# Reshaping an antibody interface with KhpA

A binder for this site on KhpA, an RNA-binding protein from Candidatus Schekmanbacteria, faces mixed chemistry. Greasy isoleucines lie among charged side chains, while glycines leave stretches of backbone exposed. The problem is to cover the nonpolar surface without stranding the polar groups.

Target sequence: MKELIQIIVQKLVDKPEEVNISITESESTAIIEISVAKDELGLVIGKKGRIINSIRNIMNAVGRKNRKKVIVGIKE

Starting antibody Fv: VH: QVQLQESGPGLVKPSETLSLTCTVSGGSNPLSGKILGWIRQPPGKGLEWIGSIFDKDSPDYNPSLKSRVTISVDTSKNQFSLKMNSMTAADTAVYYCARNIDSKGGFIPLSYIYVLKYWGQGTLVTVSS VL: QSALTQPPSVSGAPGQRVAISCTGSSAKIGAGNDFHWYQQLPRTAPKLLIYGNDERPSGVPDRFSGSQSGTSASLVITGLQPEDEADYFCQSWDYSSDAAVFGTGTKVTVL

Here is the predicted structure of the unmutated complex.
């Protein structure tokens, strides 16, 4: 999960070395925090962030099957 | 505290271009890293999203309006703008600018990015000969 | 253009409970969408009332609550008060068209 998200986000940005993915899990919830270079937040939001939004929808569908809520967001 | 104010003409002739500006004040970075949007409301009717922009490029537009709408940002003036070509009487409405909710503890879920927390007071634009 | 369907009006006496539904097409709104609610008092701008289905911004009384199930959302007002008489709009994001979608609006009348 983390590795897939990191590879995809790294391909969307010009500073892939500044991409950091953090996952915090409990029995009922997984929180996925995406961090990128400050000047590249636009590449993961808006139209360029459509791929990341599609990943969020897939992860939520997988999480619902496993009775786990998945929250994907941007960490500043 | 963040405040938004629309400015522009209240009257536009048919076939002409509407140009509106939203000035954002308050806070240290009122536009940077934010979703900035335009919404309109015909008199007595509901809200219609026109479009939004994040930072300097890649705006999203309402598909029914996309061919005649441009949204742009001028960060040096803390302003963002709406241009809408080929105005008709059906475009008579109150026009609102808006900005999304702030992050909480430095984190914002992607599903919250389009939550419009801050709104201007609105400006009536009438399209009439 | 897409819209979320809301009843045109609901009414209740002071102190009563009213509920407002907001229903979207499952194919267009998508699973995992969050719903947000705005209150619009007469001749004023919309005000954010509920976001993320059930979260209240600071300053919104706890008699306002929201919930979500599938492609539908609900706003509930308990202890209805005269100042709650307003138009209420739900909002979500349509990932198929990359567009914000507002509901058709519901006028709440306090009897």
């Amino acid at each position: 999960m983390k590795e897939l998200i990191q590879i995809i986000v790294q391909k969307l940005v010009d500073k892939p070395e500044e991409v950091n993915i953090s996952i915090t899990e409990s029995e009922s919830t997984a929180i996925i925090e995406i961090s990128v270079a400050k000047d590249e937040l636009g590449l993961v939001i808006g139209k360029k962030g459509r791929i990341i939004n599609s990943i969020r929808n897939i992860m939520n569908a997988v999480g619902r099957k496993n009775r786990k809520k998945v929250i994907v967001g941007i960490k500043e | 505290q963040v405040q938004l104010q629309e400015s522009g003409p209240g009257l536009v002739k048919p076939s002409e271009t509407l140009s509106l500006t939203c000035t954002v004040s308050g806070g240290s970075n009122p536009l940077s890293g934010k979703i900035l949007g335009w919404i309109r409301q015909p008199p007595g009717k509901g809200l219609e999203w026109i479009g939004s922009i994040f930072d300097k490029d890649s705006p999203d537009y309402n598909p029914s309006l996309k061919s005649r709408v441009t949204i742009s940002v001028d960060t040096s003036k803390n302003q963002f703008s709406l241009k809408m070509n080929s105005m008709t009487a059906a475009d008579t409405a109150v026009y609102y600018c808006a900005r999304n909710i702030d992050s909480k503890g430095g984190f914002i879920p992607l599903s919250y990015i389009y939550v419009l927390k801050y709104w201007g007071q609105g400006t009536l634009v009438t399209v009439s000969s | 253009q897409s819209a979320l369907t809301q009843p045109p009006s609901v009414s209740g006496a002071p102190g009563q409970r009213v509920a407002i539904s907001c229903t979207g097409s499952s194919a267009k709104i998508g699973a995992g969408n969050d719903f947000h609610w705005y209150q619009q008092l007469p001749r004023t701008a919309p005000k954010l009332l509920i976001y993320g289905n059930d979260e209240r911004p600071s300053g919104v009384p706890d008699r306002f609550s929201g919930s979500q199930s599938g492609t539908s959302a609900s706003l509930v007002i308990t202890g209805l008060q005269p100042e709650d008489e307003a138009d209420y709009f739900c909002q979500s994001w349509d990932y198929s068209s990359d567009a914000a979608v507002f509901g058709t609006g519901t006028k709440v009348t306090v009897l």

All structures and outcomes here are computed rather than measured, with each effect judged by comparing predicted interfaces. Every variant builds on the running best, initially the starting design. Numbering is sequential along each chain, and residues without a heavy-chain or light-chain label in the contact descriptions belong to the target.

## Light-chain aspartate 98 to tryptophan

Q: This aspartate only grazes target Arg50. Is tryptophan a predicted upgrade over the running best for binding?

A: No, it is a predicted downgrade. Tryptophan rests against Lys48 and Gly49, but the antibody shifts and loses heavy-chain packing against Gly42, Ile71 and Val72. Accommodating the large ring may cost more than it gains.

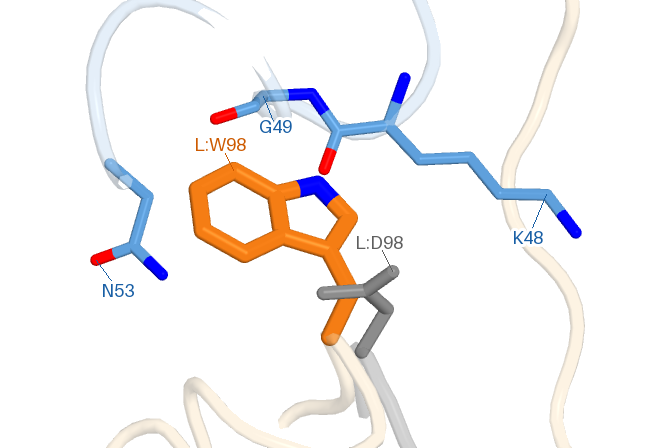
Light-chain aspartate 98 to tryptophan, with the old side chain gray, the new one orange, and target Lys48, Gly49 and Asn53 blue. Throughout, dashed lines are the polar contacts of just the one model drawn; the text counts only contacts that most of the models share.

## Heavy-chain valine 115 to proline and light-chain tyrosine 95 to phenylalanine

Q: The valine has no consistent target contact, while the tyrosine touches Asn53 and hydrogen-bonds to Arg56. Which direction does predicted binding move with these changes?

A: Sharply downward, and the antibody cannot be placed reliably. Proline may distort CDR-H3, the third heavy-chain binding loop, or the missing hydroxyl may matter.

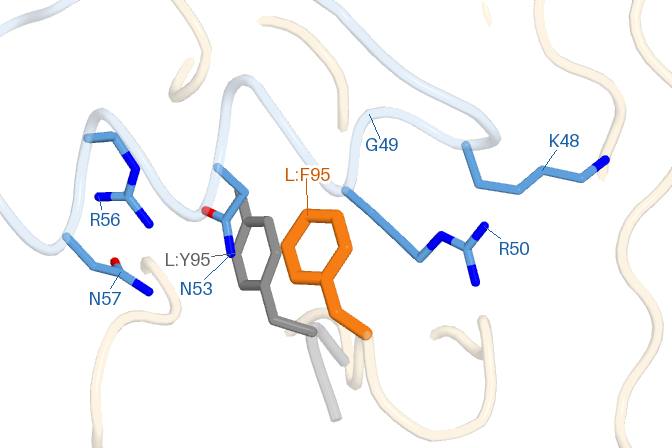
Light-chain tyrosine 95 to phenylalanine near target Arg50, Asn53 and Arg56.

## Heavy-chain phenylalanine 54 to proline and serine 103 to phenylalanine

Q: The original phenylalanine covers target Leu41, Gly42 and Ile45, and the serine hydrogen-bonds to Glu76. Which bin fits this variant: stronger binder, weaker binder, or no change?

A: A much weaker binder is predicted, with no dependable bound structure. Proline could bend CDR-H2, and phenylalanine cannot supply serine's hydroxyl, but their effects are not separated.

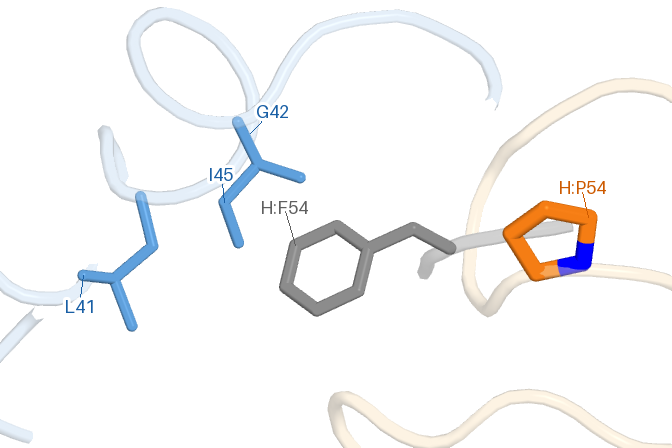
Heavy-chain phenylalanine 54 to proline near target Leu41, Gly42 and Ile45.

## Heavy-chain phenylalanine 107 to tryptophan

Q: This phenylalanine lies across the target's strands, touching Ile31, Glu33, Ile71, Gly73, Ile74 and Lys75. Were the binder to carry tryptophan, how would it fare?

A: Likely far worse than the running best, and its placement becomes uncertain. The space over Gly73 may fit a phenyl ring too closely to accept a larger indole.

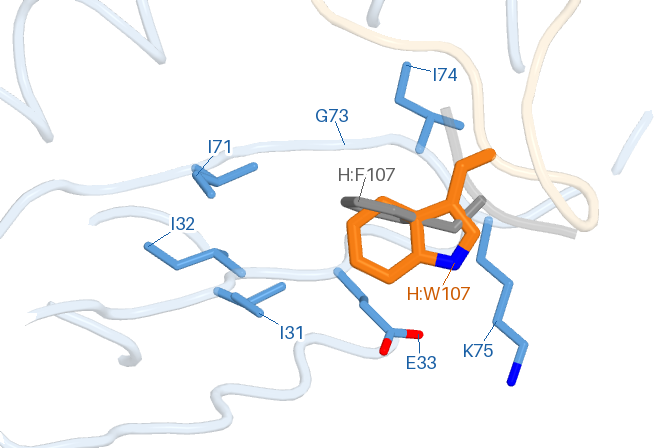
Heavy-chain phenylalanine 107 to tryptophan near target Ile31, Glu33 and Gly73.

## Heavy-chain glycine 105 to isoleucine and phenylalanine 107 to isoleucine

Q: The glycine's backbone hydrogen-bonds to target Lys75, and the phenylalanine covers the strands around Gly73. In which direction do these changes shift predicted affinity?

A: Steeply downward, with no reliable complex. Branched isoleucine might restrict the loop at one position or poorly replace a flat ring at the other.

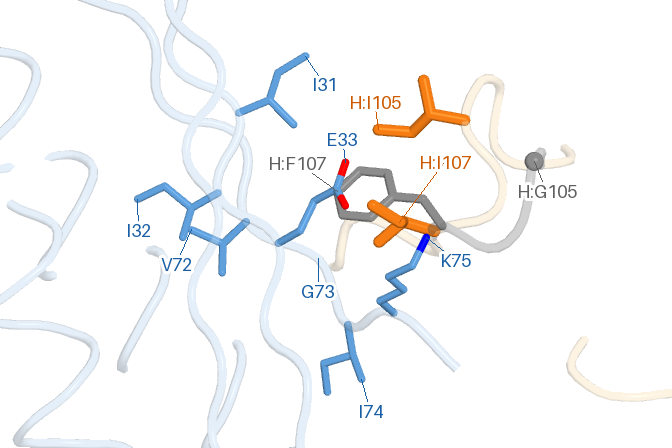
Heavy-chain glycine 105 to isoleucine and phenylalanine 107 to isoleucine near target Glu33, Gly73 and Lys75.

## Heavy-chain phenylalanine 54 to valine and serine 58 to asparagine

Q: In CDR-H2, the phenylalanine meets target Leu41, Gly42 and Ile45, and the serine meets Lys47. Are these changes likely to reinforce the interaction?

A: Yes, a large gain is predicted, and this becomes the running best. Valine keeps the ring's partners, while asparagine lies against Gly42. Heavy-chain Asp55 now touches Asp39 and hydrogen-bonds to the backbone of Leu41 and Gly42, although light-chain Gly32 loses its bond to Arg56. The pair seems to seat the loop better against the target helix.

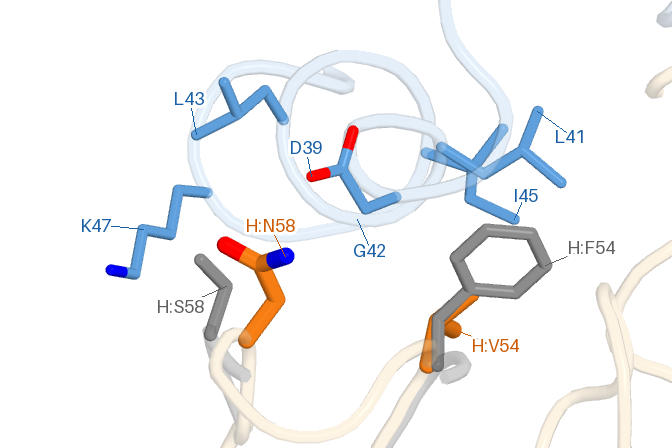
Heavy-chain phenylalanine 54 to valine and serine 58 to asparagine near target Leu41, Gly42, Ile45 and Lys47.

## Heavy-chain valine 54 to phenylalanine

Q: The valine touches target Leu41, Gly42 and Ile45. With heavy-chain Asn58 retained, is restoring phenylalanine an upgrade?

A: No, it is a large predicted downgrade. The ring touches the same residues and the light chain gains hydrogen bonds to Asn53 and Arg56, but heavy-chain Asp55 loses its hold on Asp39, Leu41 and Gly42. This isolates a benefit of valine, whose smaller size probably lets the neighboring aspartate approach. Valine stays.

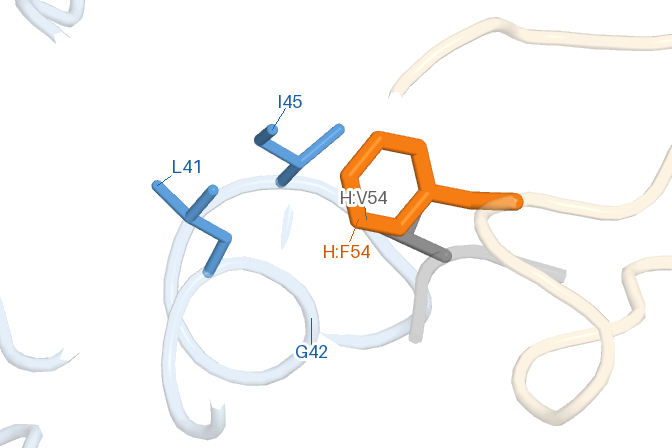
Heavy-chain valine 54 to phenylalanine near target Leu41, Gly42 and Ile45.

## Heavy-chain asparagine 58 to serine and proline 109 to isoleucine

Q: The asparagine rests on target Gly42 and the proline on Ile71. Which way does modelled binding move with these changes?

A: Far downward, leaving the docking unresolved. Proline may hold CDR-H3 in shape for pairing with the target strand, though losing asparagine could also contribute.

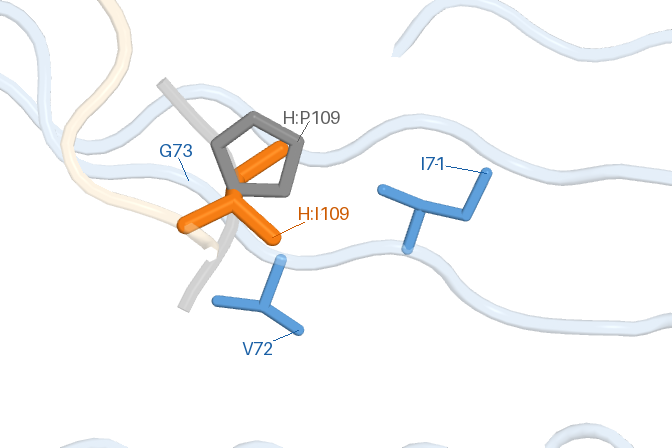
Heavy-chain proline 109 to isoleucine near target Ile71, Val72 and Gly73.

## Heavy-chain isoleucine 113 to phenylalanine

Q: This isoleucine nestles against target Ile45 and Ile74. Does phenylalanine belong under stronger binder, weaker binder, or no change?

A: Weaker binder, as modelled. The ring keeps those partners, while heavy-chain Asn58 gains a hydrogen bond to Lys48 and heavy-chain Asp60 leaves Gly46. Extra bulk may nudge the interface, but the contacts offer no clear explanation.

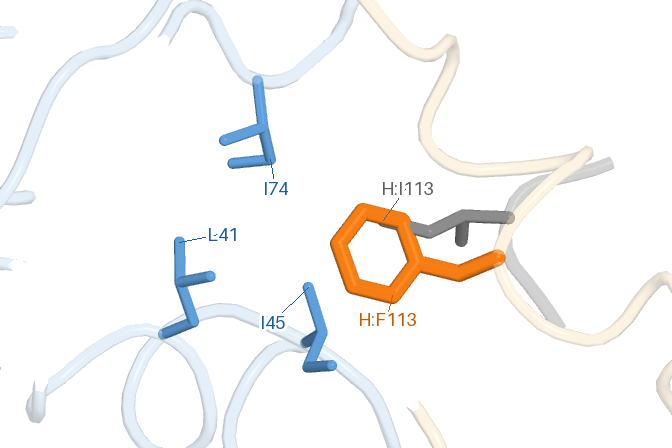
Heavy-chain isoleucine 113 to phenylalanine near target Leu41, Ile45 and Ile74.

## Heavy-chain glycine 105 to proline

Q: The glycine bonds through its backbone to target Lys75. How would a binder carrying proline fare against the running best?

A: Likely far worse, with no trustworthy bound arrangement. Proline lacks a backbone NH and cannot adopt many of glycine's angles, so this turn may need a small, flexible residue.

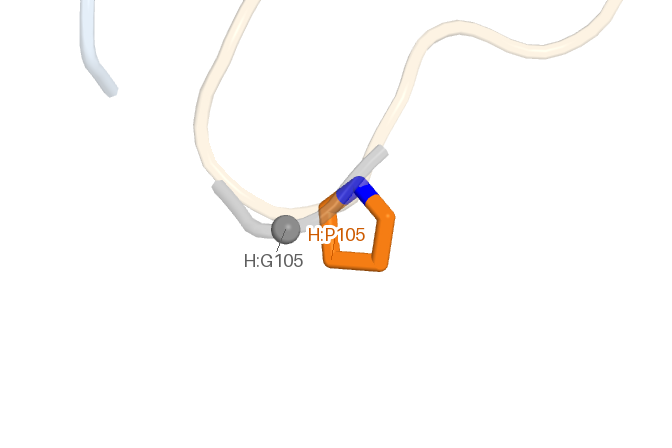
Heavy-chain glycine 105 to proline, with no target residue close enough to be drawn.

## Heavy-chain leucine 110 to arginine

Q: The leucine sits against target Ile52, Arg56 and Val72, and pairs its backbone with that of Val72. In which direction does arginine shift affinity?

A: Downward; predicted affinity drops greatly, and the placement is unreliable. Arginine would presumably bring positive charge into a greasy space beside the already positive Arg56.

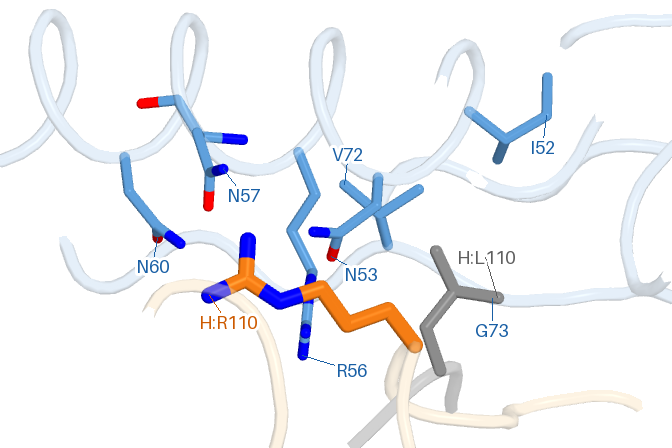
Heavy-chain leucine 110 to arginine near target Ile52, Arg56 and Val72.

## Heavy-chain leucine 110 to histidine

Q: The same leucine lies between target Ile52, Arg56 and Val72. Is histidine likely to reinforce the interaction?

A: No, it is predicted to undermine it severely. Histidine keeps the backbone bond to Val72, touches Ile52 and hydrogen-bonds to Asn53 and Arg56. However, packing against Val72 disappears, and contacts rearrange elsewhere. New polar bonds apparently cannot replace leucine's nonpolar fit.

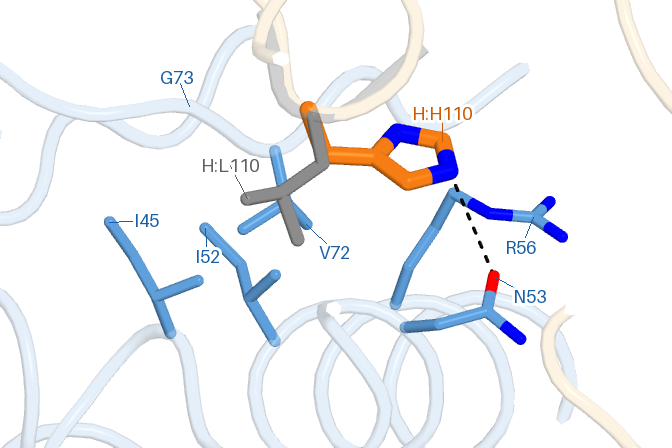
Heavy-chain leucine 110 to histidine near target Ile52, Asn53, Arg56 and Val72.

## Heavy-chain serine 103 to lysine and phenylalanine 107 to asparagine

Q: The serine hydrogen-bonds to target Glu76, and the phenylalanine spans the strands around Gly73. Are these changes an upgrade?

A: No, they are a major predicted downgrade, without a credible complex. Lysine could in principle pair with Glu76, but small, polar asparagine probably covers the strands poorly. Neither change is tested alone.

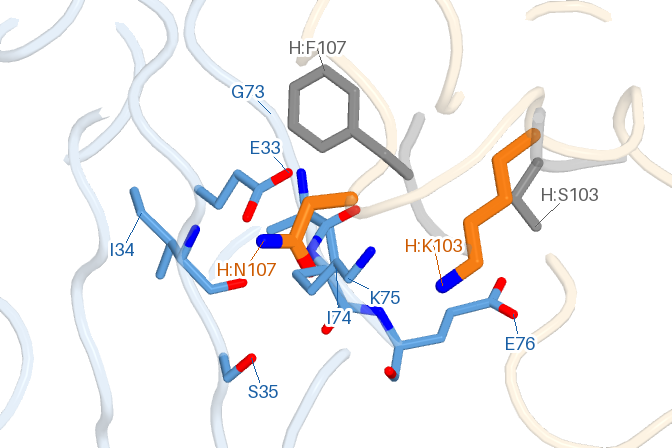
Heavy-chain serine 103 to lysine and phenylalanine 107 to asparagine near target Glu33, Gly73 and Glu76.

## Heavy-chain aspartate 57 to serine and phenylalanine 107 to arginine

Q: The aspartate has no lasting target partner, whereas the phenylalanine's partners include Ile31, Glu33, Ile71 and Lys75. Where does predicted binding move with these changes?

A: Far downward, with the binding geometry in doubt. Despite nearby Glu33, arginine probably suits the isoleucine-lined surface poorly, although the serine may share responsibility.

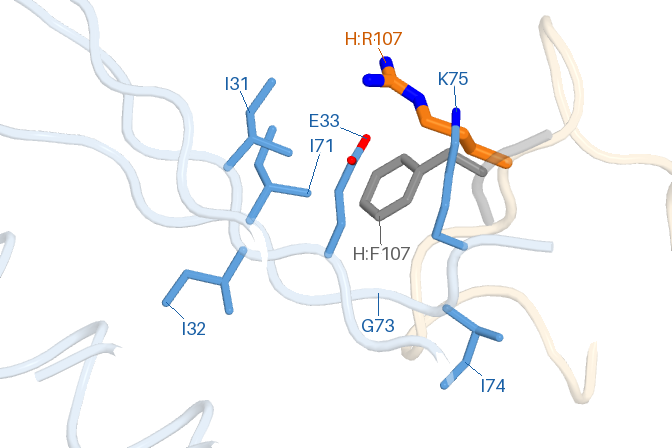
Heavy-chain phenylalanine 107 to arginine near target Ile31, Glu33, Ile71 and Lys75.

## Heavy-chain asparagine 58 to lysine and isoleucine 113 to valine

Q: The asparagine contacts target Gly42, and the isoleucine contacts Ile45 and Ile74. How does this variant sort: stronger, weaker, or unchanged?

A: A weaker binder is predicted. Lysine merely brushes Lys47, and valine keeps Ile45 but loses Ile74. Heavy-chain Asp60 gains a salt bridge to Lys47, while CDR-H2 loses contacts with Asp39 and Leu41. Looser packing at either changed position could explain the decline.

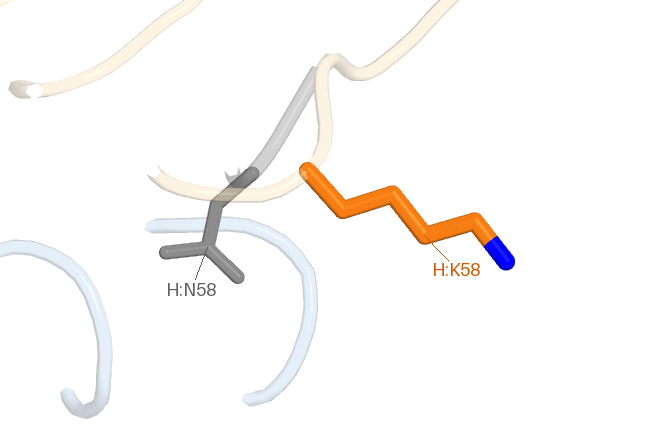
Heavy-chain asparagine 58 to lysine, with no target residue near enough to be drawn.

## Heavy-chain tyrosine 114 to histidine

Q: The tyrosine leans on target Ile45 and hydrogen-bonds to its backbone. Were the binder to carry histidine, how would it fare?

A: Likely better, and this becomes the running best. Histidine still touches Ile45, without the hydrogen bond. Lys38 gains a hydrogen bond with heavy-chain Ser32 and a salt bridge with heavy-chain Asp55, and the backbone of heavy-chain Pro59 bonds to Lys47. Some CDR-H2 packing against Asp39, Leu41 and Ile45 is lost. The smaller ring may let the antibody settle toward these lysines.

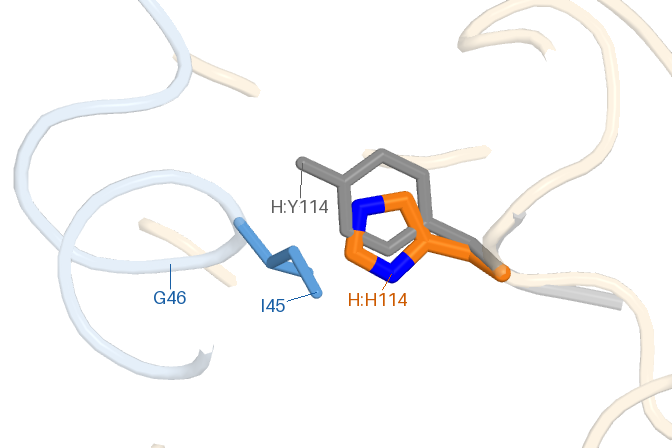
Heavy-chain tyrosine 114 to histidine near target Ile45 and Gly46.

## Light-chain tyrosine 95 to phenylalanine

Q: This tyrosine now lies against target Gly49, Arg50 and Asn53, with its backbone bonded to Arg50. In which direction does phenylalanine shift affinity?

A: Downward; predicted affinity drops. Phenylalanine retains only Asn53. Light-chain Asp98 gains a salt bridge to Arg50, but the newly formed heavy-chain bonds to Lys38 and Lys47 disappear. The hydroxyl may help position the ring on this polar surface.

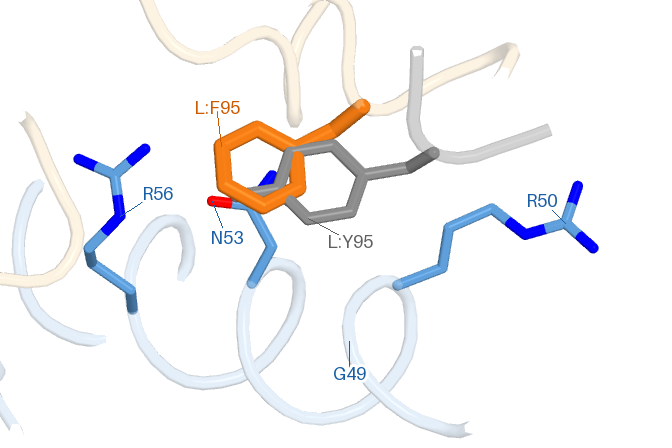
Light-chain tyrosine 95 to phenylalanine near target Gly49, Arg50, Asn53 and Arg56.

## Heavy-chain asparagine 58 to serine and phenylalanine 107 to isoleucine

Q: The asparagine now touches target Gly42 and Leu43, and the phenylalanine still covers the strands. Are these changes likely to reinforce the interaction?

A: No, they are predicted to undermine it greatly, and no reliable placement emerges. Losing the flat ring is a plausible cause, consistent with its other replacements, but serine may contribute.

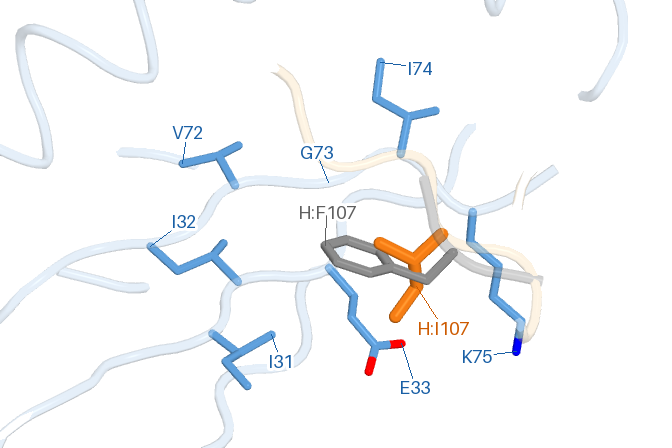
Heavy-chain phenylalanine 107 to isoleucine near target Ile31, Glu33, Gly73 and Lys75.

## The overall best design

The best design carries three heavy-chain changes: phenylalanine 54 to valine, serine 58 to asparagine, and tyrosine 114 to histidine. It is predicted to bind far better than the start, with a confidently modelled interface.

Final sequence: VH: QVQLQESGPGLVKPSETLSLTCTVSGGSNPLSGKILGWIRQPPGKGLEWIGSIVDKDNPDYNPSLKSRVTISVDTSKNQFSLKMNSMTAADTAVYYCARNIDSKGGFIPLSYIHVLKYWGQGTLVTVSS VL: QSALTQPPSVSGAPGQRVAISCTGSSAKIGAGNDFHWYQQLPRTAPKLLIYGNDERPSGVPDRFSGSQSGTSASLVITGLQPEDEADYFCQSWDYSSDAAVFGTGTKVTVL

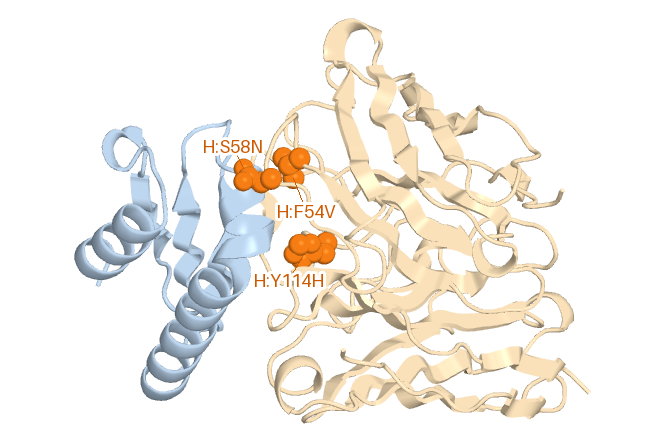
The whole final complex, with the target pale blue, the binder pale orange, and side chains that differ from the start as orange spheres.

## What this target wants from a binder

The predictions favor a CDR-H3 that runs alongside the target's strand, with heavy-chain Gly106, Ile108 and Leu110 bonding backbone to backbone with Glu76, Ile74 and Val72. Heavy-chain Phe107 supplies a flat ring over the strands, while heavy-chain Leu110 and Ile113 provide medium-sized aliphatic packing between strand and helices. Heavy-chain Gly105, and possibly heavy-chain Pro109, appear to support the loop's shape.

Against the helices, the predictions favor compact heavy-chain Val54 and His114, which seem to let polar neighbors such as heavy-chain Asp55 reach the target. Heavy-chain Asn58 fits here too, though its own contribution is never isolated. Light-chain Tyr95 does better with its hydroxyl.

They argue against extra bulk at heavy-chain positions 54, 107 and 113 or light-chain position 98, polar or charged replacements for heavy-chain Phe107 and Leu110, and proline at heavy-chain position 105. An added hydrogen bond or salt bridge is no assurance of better predicted binding when the surrounding fit suffers.